The starting design was an 82-residue minibinder that lay along the strands of its target, a secretion system C-terminal sorting domain-containing protein from a Chitinophagaceae bacterium. All structures and binding effects described here were computed, not measured.

Target sequence: MVQWQVANETNVARYDVEKSSNGTQFERIGVVTAKQANNYQLADRKLLLGKNYYRIKAVDNDGKTTYSSIVLLEQNIVATLTVNAIPNPVHSELKIQATNLTAGNYSLRIIQANGSIVKEQRFSSNNALTSVTVPMVSFATGTYTIVITNAKGENLYSTQIQKL

Starting binder sequence: SPPRRNFRWAPVHRYRYILEFDGRTLELPLTVLAFDPADADRAALERAREVAREVAREYGVESVRVRLEGADPPQPARPVPQ

Predicted complex (target, then binder):
């Protein structure tokens, strides 16, 4: 939704709401009759993902036109790597759930406070929800660092968990 | 002096929506220009639901859950430089 105000509506017949994906080629997406109301709005039901440039064209009764400034609204969908290590604190079983992990091979490491790696587990992903379960019942109470690395050894995720 | 035509865009409201389906999450940043925060909230949710329906069709799933993660304080609209 876009809302605007106009301070002087003398001789305005209508407002044309114009939209562009590139900031230079505009098309009219709606028309609002001038009602001397000072405040106007349009709901853009065809809002594009990406860049949406808007301007208002005031059309006077004699056909003269006046433009507003251009405003940019962006709407993007972002697929991001999301990793959850649950539960925290953990007693018996740690579940690592990863979404949007690129297809390939990975390593999960569990590291104690002194820096020792106490578990290393390889797993693969098909770019879908990936779930890895780690039994923790034999691990001593304390803080552990969970690290996921890709096949190149790059750190993709790191968090701390508490073992009860 | 002659009358002049002054346009003023409403403040920009930025929302961070999360779309969830089949263990996947997508982040959906949305912006709305509104003077009334209640209008902004309603418009952002409506748009998030529209995007969720499009995502459901694209991924071939029955439904996509929509959750608001956060919103920024409203800010004055800034014109695009010419």
């Amino acid at each position: 939704m876009v809302q605007w105000q106009v301070a002087n509506e003398t001789n305005v017949a209508r407002y044309d709401v114009e939209k562009s994906s590139n900031g230079t080629q505009f098309e009219r997406i709606g028309v609002v009759t001038a009602k001397q109301a000072n405040n106007y709005q349009l709901a853009d039901r065809k809002l594009l993902l990406g860049k949406n440039y808007y301007r208002i064209k005031a059309v006077d009764n004699d056909g003269k036109t006046t433009y507003s400034s251009i405003v940019l609204l962006e709407q993007n969908i972002v697929a991001t790597l999301t990793v959850n290590a649950i539960p925290n604190p953990v007693h018996s079983e740690l579940k690592i759930q990863a979404t949007n992990l690129t297809a390939g091979n990975y390593s999960l490491r569990i590291i104690q406070a002194n820096g020792s790696i106490v578990k290393e587990q390889r797993f693969s992903s098909n770019n879908a929800l990936t779930s890895v379960t780690v039994p923790m019942v034999s691990f001593a109470t304390g803080t552990y660092t969970i690290v996921i690395t890709n096949a190149k050894g790059e750190n993709l995720y790191s968090t701390q968990i508490q073992k009860l | 002096s002659p009358p002049r035509r002054n346009f003023r865009w409403a403040p920009v409201h930025r929302y961070r929506y999360i779309l969830e389906f089949d263990g996947r999450t997508l982040e959906l940043p949305l912006t709305v220009l509104a003077f009334d925060p209640a209008d902004a909230d309603r418009a952002a949710l409506e748009r998030a639901r529209e995007v969720a329906r499009e995502v459901a069709r694209e991924y071939g799933v029955e439904s996509v859950r929509v959750r608001l993660e956060g919103a920024d304080p409203p800010q004055p609209a800034r014109p695009v430089p010419q």

The binder's first strand and the loop after it paired with target Q3, Q5 and A7. Binder F7 and W9 rested against largely hydrophobic target side chains, and binder R5 formed a salt bridge with target D60. The binder's third strand ran past target L73 to A79 and reached M1 and Q3. Its helix touched target M1, L47, Q75 and I77, while its tail lay near target I70. Each variant was compared with the baseline, the best design up to that point.

The first variant was R4P+N6L. Binder R4, in the N-terminal loop, only grazed target N8, while N6, in the first strand, lay against target A7 and paired with its backbone. Together the swaps were predicted to improve binding, and the variant became the baseline. P4 made a backbone hydrogen bond to N8, and L6 kept the pairing with A7. Binder R5 and F7 gained packing on target V6 and A58, respectively, although some contacts of binder W9, L26 and E27 were lost. Proline may have steadied the loop, but this variant could not separate the two swaps.

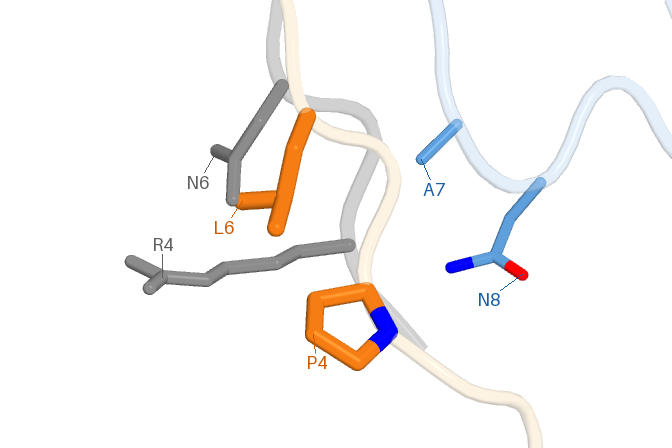
R4P+N6L near target A7 and N8, with old side chains in gray, new ones in orange and target residues in blue. Only one of the repeated predictions is pictured each time, with dashes for its possible hydrogen bonds; some don't hold up in repeat predictions, and the text doesn't count them.

E58Q altered a binder helix residue that scarcely reached target L129. Predicted binding was about the same, and the baseline stayed. Q58 had no lasting contact with the target, so the charge here probably mattered little.

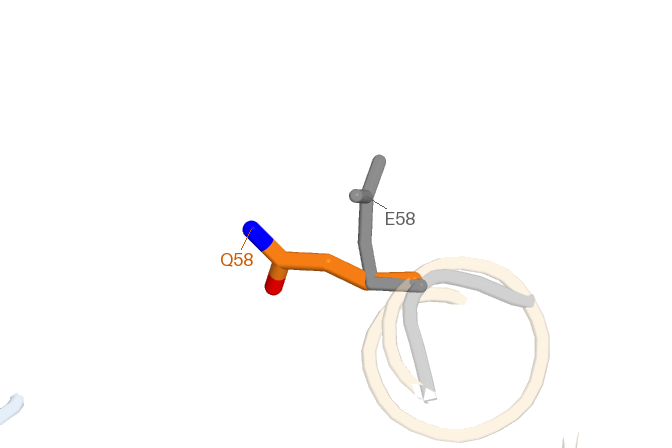
E58Q, with no target residue close enough to be drawn.

F7Q replaced the first-strand ring that sat among target V6, Y15, I56, A58, Y67 and S68. The swap was expected to reduce affinity and was dropped. The binder shifted, leaving Q7 paired with the backbone of target Q5 and resting on Q5, V6 and A7. Binder R5 lost its hydrogen bonds to target N8 and T66. A polar, flexible glutamine apparently could not fill the hydrophobic site that had held this end of the binder in place.

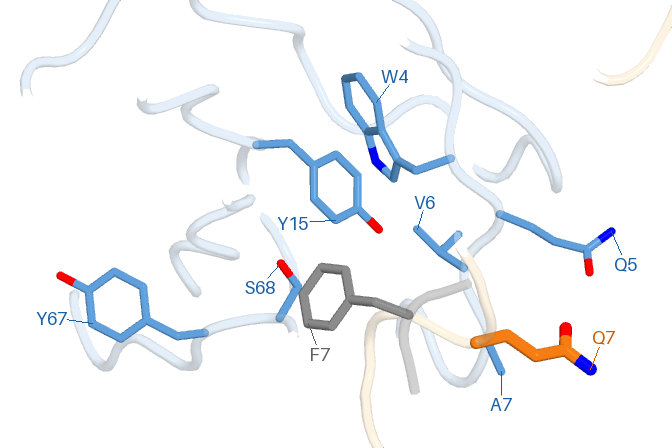
F7Q with target W4, Q5, V6, A7, Y15, Y67 and S68.

R47Y changed a helix arginine that, in this baseline, hydrogen-bonded to the backbone of target R45. No clear change in affinity was expected, so the arginine remained. Binder Y47 lay against target L47 and Q75 and hydrogen-bonded to Q75, and the lost contacts of binder W9, L26 and E27 returned. These added contacts did not translate into a predicted gain.

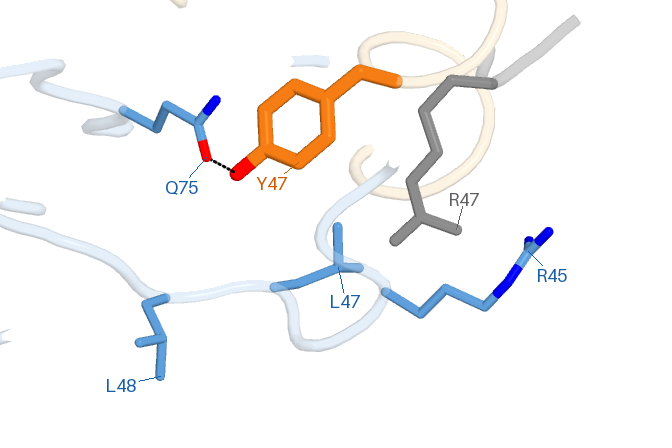
R47Y with target R45, L47, L48 and Q75.

F35Y added a hydroxyl to a binder loop residue whose ring covered target Q3, W4 and Q5 and whose backbone hydrogen-bonded to Q3. This was predicted to impair binding, and it was not kept. Y35 retained those contacts and added a hydrogen bond to the backbone of Q5, so the contacts did not explain the loss. One possibility is that shielding the hydroxyl from water cost more than the bond repaid.

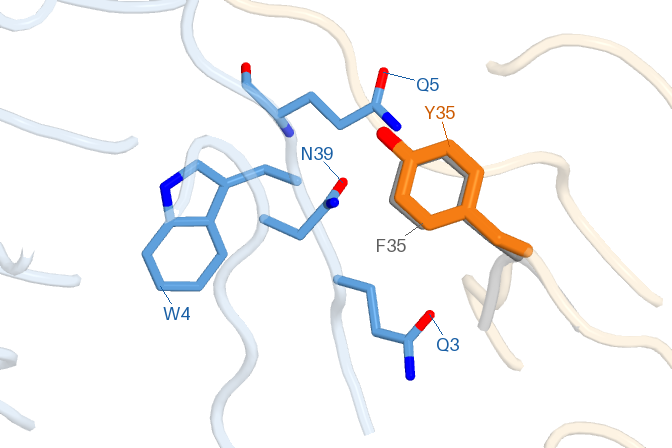
F35Y with target Q3, W4, Q5 and N39.

F35P put a proline at the same position, in place of the ring over target Q3 to Q5. Affinity was expected to fall here too, and F35 stayed. P35 touched only Q3 and, lacking an amide hydrogen, made no backbone hydrogen bond to it. Nearby, binder L33 lost its pairing with Q3, and binder V32 came off target M1. Taken together, the two variants suggested that this site suited a broad, nonpolar ring on an ordinary backbone.

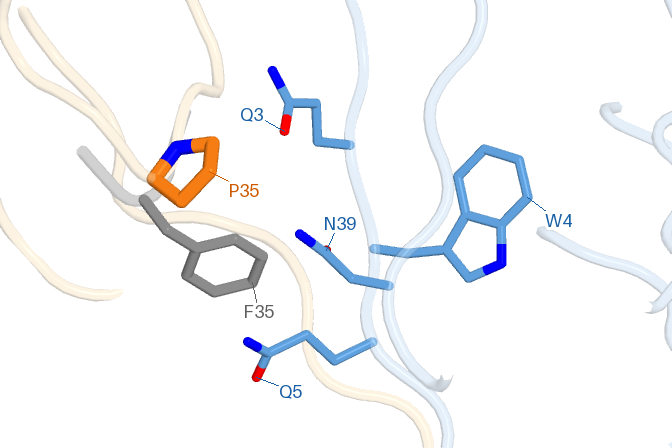
F35P with target Q3, W4, Q5 and N39.

R8E+A10I involved the binder's first strand and the following loop. R8 paired with the backbone of target Q5 and made a further hydrogen bond to that residue, while A10 paired with and rested on target Q3. The combination was predicted to impair binding severely and was discarded. No reliable bound arrangement emerged, so there were no new contacts to read. The charge reversal, crowding by the branched isoleucine, or both may have disrupted the strand pairing.

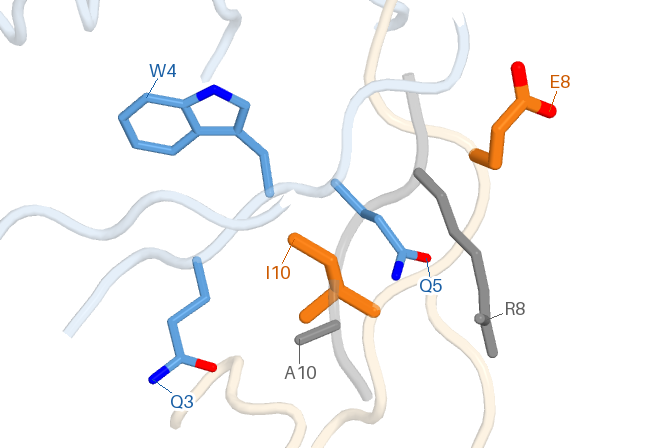
R8E+A10I with target Q3, W4 and Q5.

P29Y replaced a proline in the binder's third strand that leaned on target Q75 and hydrogen-bonded to it through the backbone. The swap was expected to enhance affinity and was carried into the baseline. Y29 paired with the backbone of target N76 and packed on V78. Along the same strand, binder E27 regained its pairing with V78, L26 returned to target I77, and T25 hydrogen-bonded to target N100. Proline has no backbone NH to offer a neighboring strand, so removing it probably allowed more regular pairing.

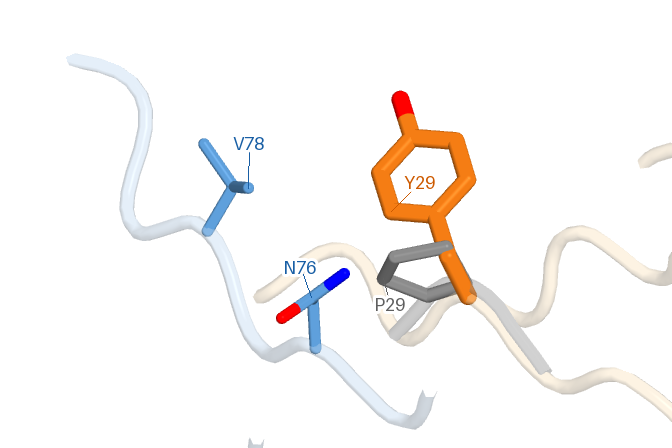
P29Y with target N76 and V78.

R47Q returned to the helix arginine, which now lay on target L47 and hydrogen-bonded to its backbone and to target Q75. Binding was predicted to improve, making this the new baseline. Q47 kept the packing on L47 and the bond to Q75, while binder F35 gained contact with target N39. The local contacts offered no clear explanation. Since tyrosine had brought no gain on the earlier baseline, smaller size may have mattered more than loss of the charge.

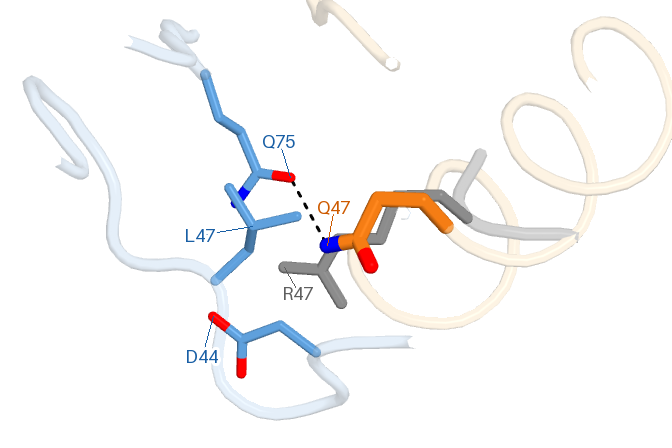
R47Q with target D44, L47 and Q75.

Y29S removed the binder ring that lay on target V78, at the position paired with target N76. Expected affinity was essentially unchanged, and Y29 was retained. S29 lost the packing but kept the backbone pairing. This supported the idea that the earlier gain came from replacing proline rather than from adding an aromatic ring.

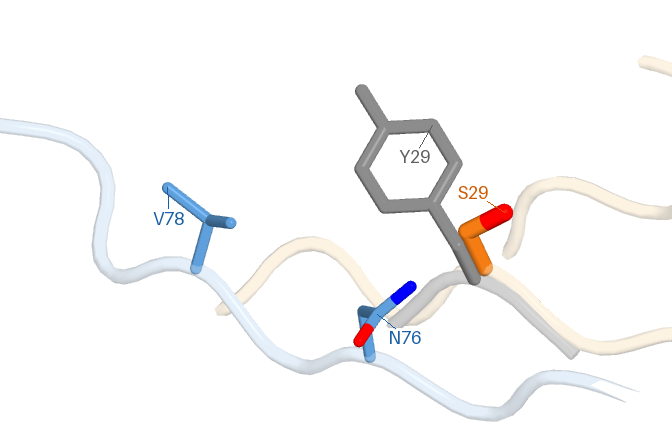
Y29S with target N76 and V78.

L6Q made a first-strand residue polar where the binder's only contact was backbone pairing with target A7. The swap was predicted neither to improve nor to impair binding, so L6 stayed. Q6 paired in the same way, suggesting that the backbone did the work at this position.

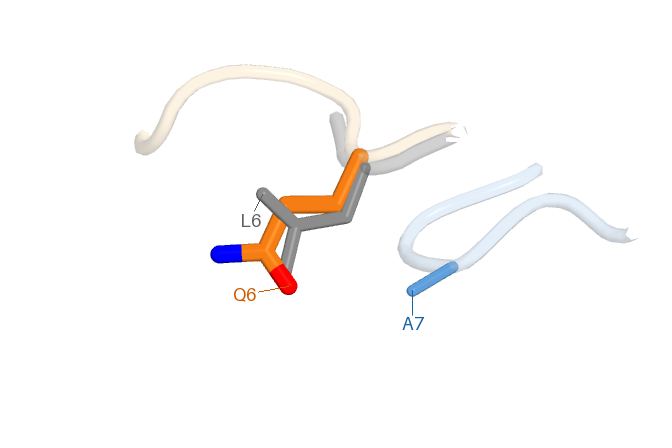
L6Q with target A7.

P4R restored the original arginine in the binder's N-terminal loop, where proline made a backbone hydrogen bond to target N8. Predicted binding held about level, and the baseline kept P4. R4 only brushed target A7 and N8, and binder P3 lost contact with N8, while binder R5 gained packing on target A58. Neither P4 nor L6 thus seemed essential in this background, leaving the source of their joint gain unresolved.

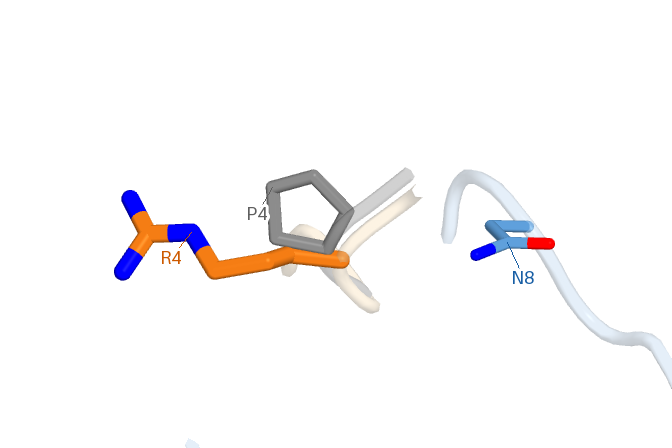
P4R with target N8.

R24K+E46Q combined a third-strand swap with one in the helix. Binder R24 lay on target N127 and A128 and hydrogen-bonded to the backbone of N127, whereas binder E46 hardly met target R45. The pair was expected to leave affinity much as it was and was not adopted. K24 just skimmed target N100, and Q46 made no persistent contact. Both positions seemed peripheral, although opposing effects could have canceled.

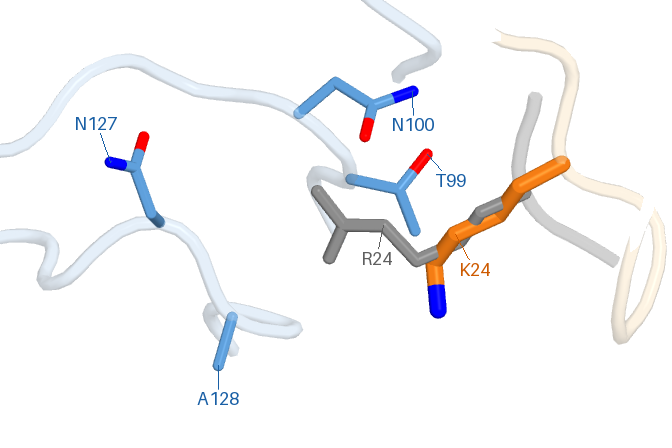
R24K, from the R24K+E46Q variant, with target T99, N100, N127 and A128.

Q47A shortened the binder side chain that rested on target L47 and hydrogen-bonded to target Q75. Little difference in binding was predicted, so Q47 remained. A47 made only marginal contact with L47. Binder T31 exchanged its pairing with target E74 for hydrogen bonds to Q75, and binder E27 bonded to target T80. The glutamine's hydrogen bond therefore looked dispensable or replaceable, consistent with its advantage over arginine coming from reduced bulk.

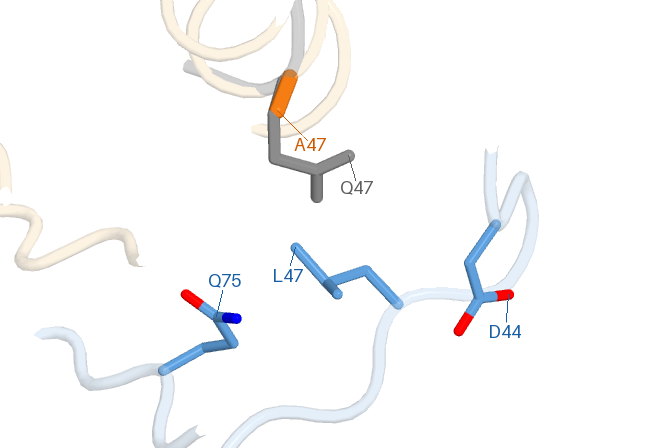
Q47A with target D44, L47 and Q75.

Q82M changed the binder's C-terminal residue, which rested on target I70. Affinity was expected to stay about the same, and the swap was not taken forward. M82 formed no stable contact, perhaps because the chain end was too mobile to benefit from a more hydrophobic side chain.

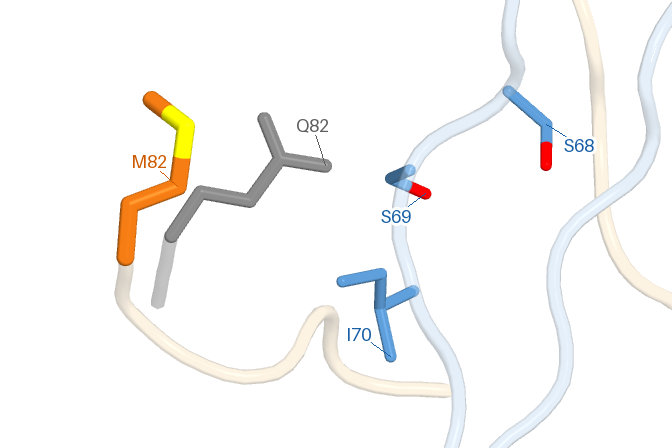
Q82M with target S68, S69 and I70.

The best design overall carried R4P+N6L+P29Y+R47Q. It was predicted to bind far better than the starting design, and its interface was modelled with confidence.

Final binder sequence: SPPPRLFRWAPVHRYRYILEFDGRTLELYLTVLAFDPADADRAALEQAREVAREVAREYGVESVRVRLEGADPPQPARPVPQ

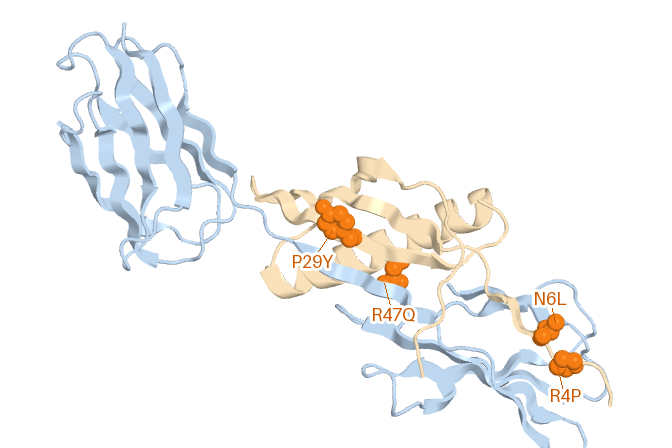
The whole final complex, with the target in pale blue, the binder in pale orange and side chains that differ from the start as orange spheres.

Overall, the predictions favored a binder that paired its backbone with two stretches of the target: Q3 to A7, through binder L6, R8, A10 and L33, and E74 to V78, through binder E27, Y29 and T31. Position 29 did best with a residue able to donate a backbone hydrogen bond, and tyrosine and serine served about equally. Phenylalanine was preferred at binder position 7, in the hydrophobic site around target Y15, I56 and Y67, and at position 35, over target Q3 to Q5. At binder position 47, beside target L47 and Q75, the modest size of glutamine or alanine was favored.

Binder R5 at target D60, W9 against target W4, I56 and V71, and the hydrophobic L26, L33 and V80 also contributed to the modelled interface, though none was swapped. Binder positions 4, 6, 24, 46, 58 and 82 tolerated the alternatives tried. The predictions argued against glutamine at position 7, proline at 29, tyrosine or proline at 35, arginine at 47, and the R8E+A10I combination.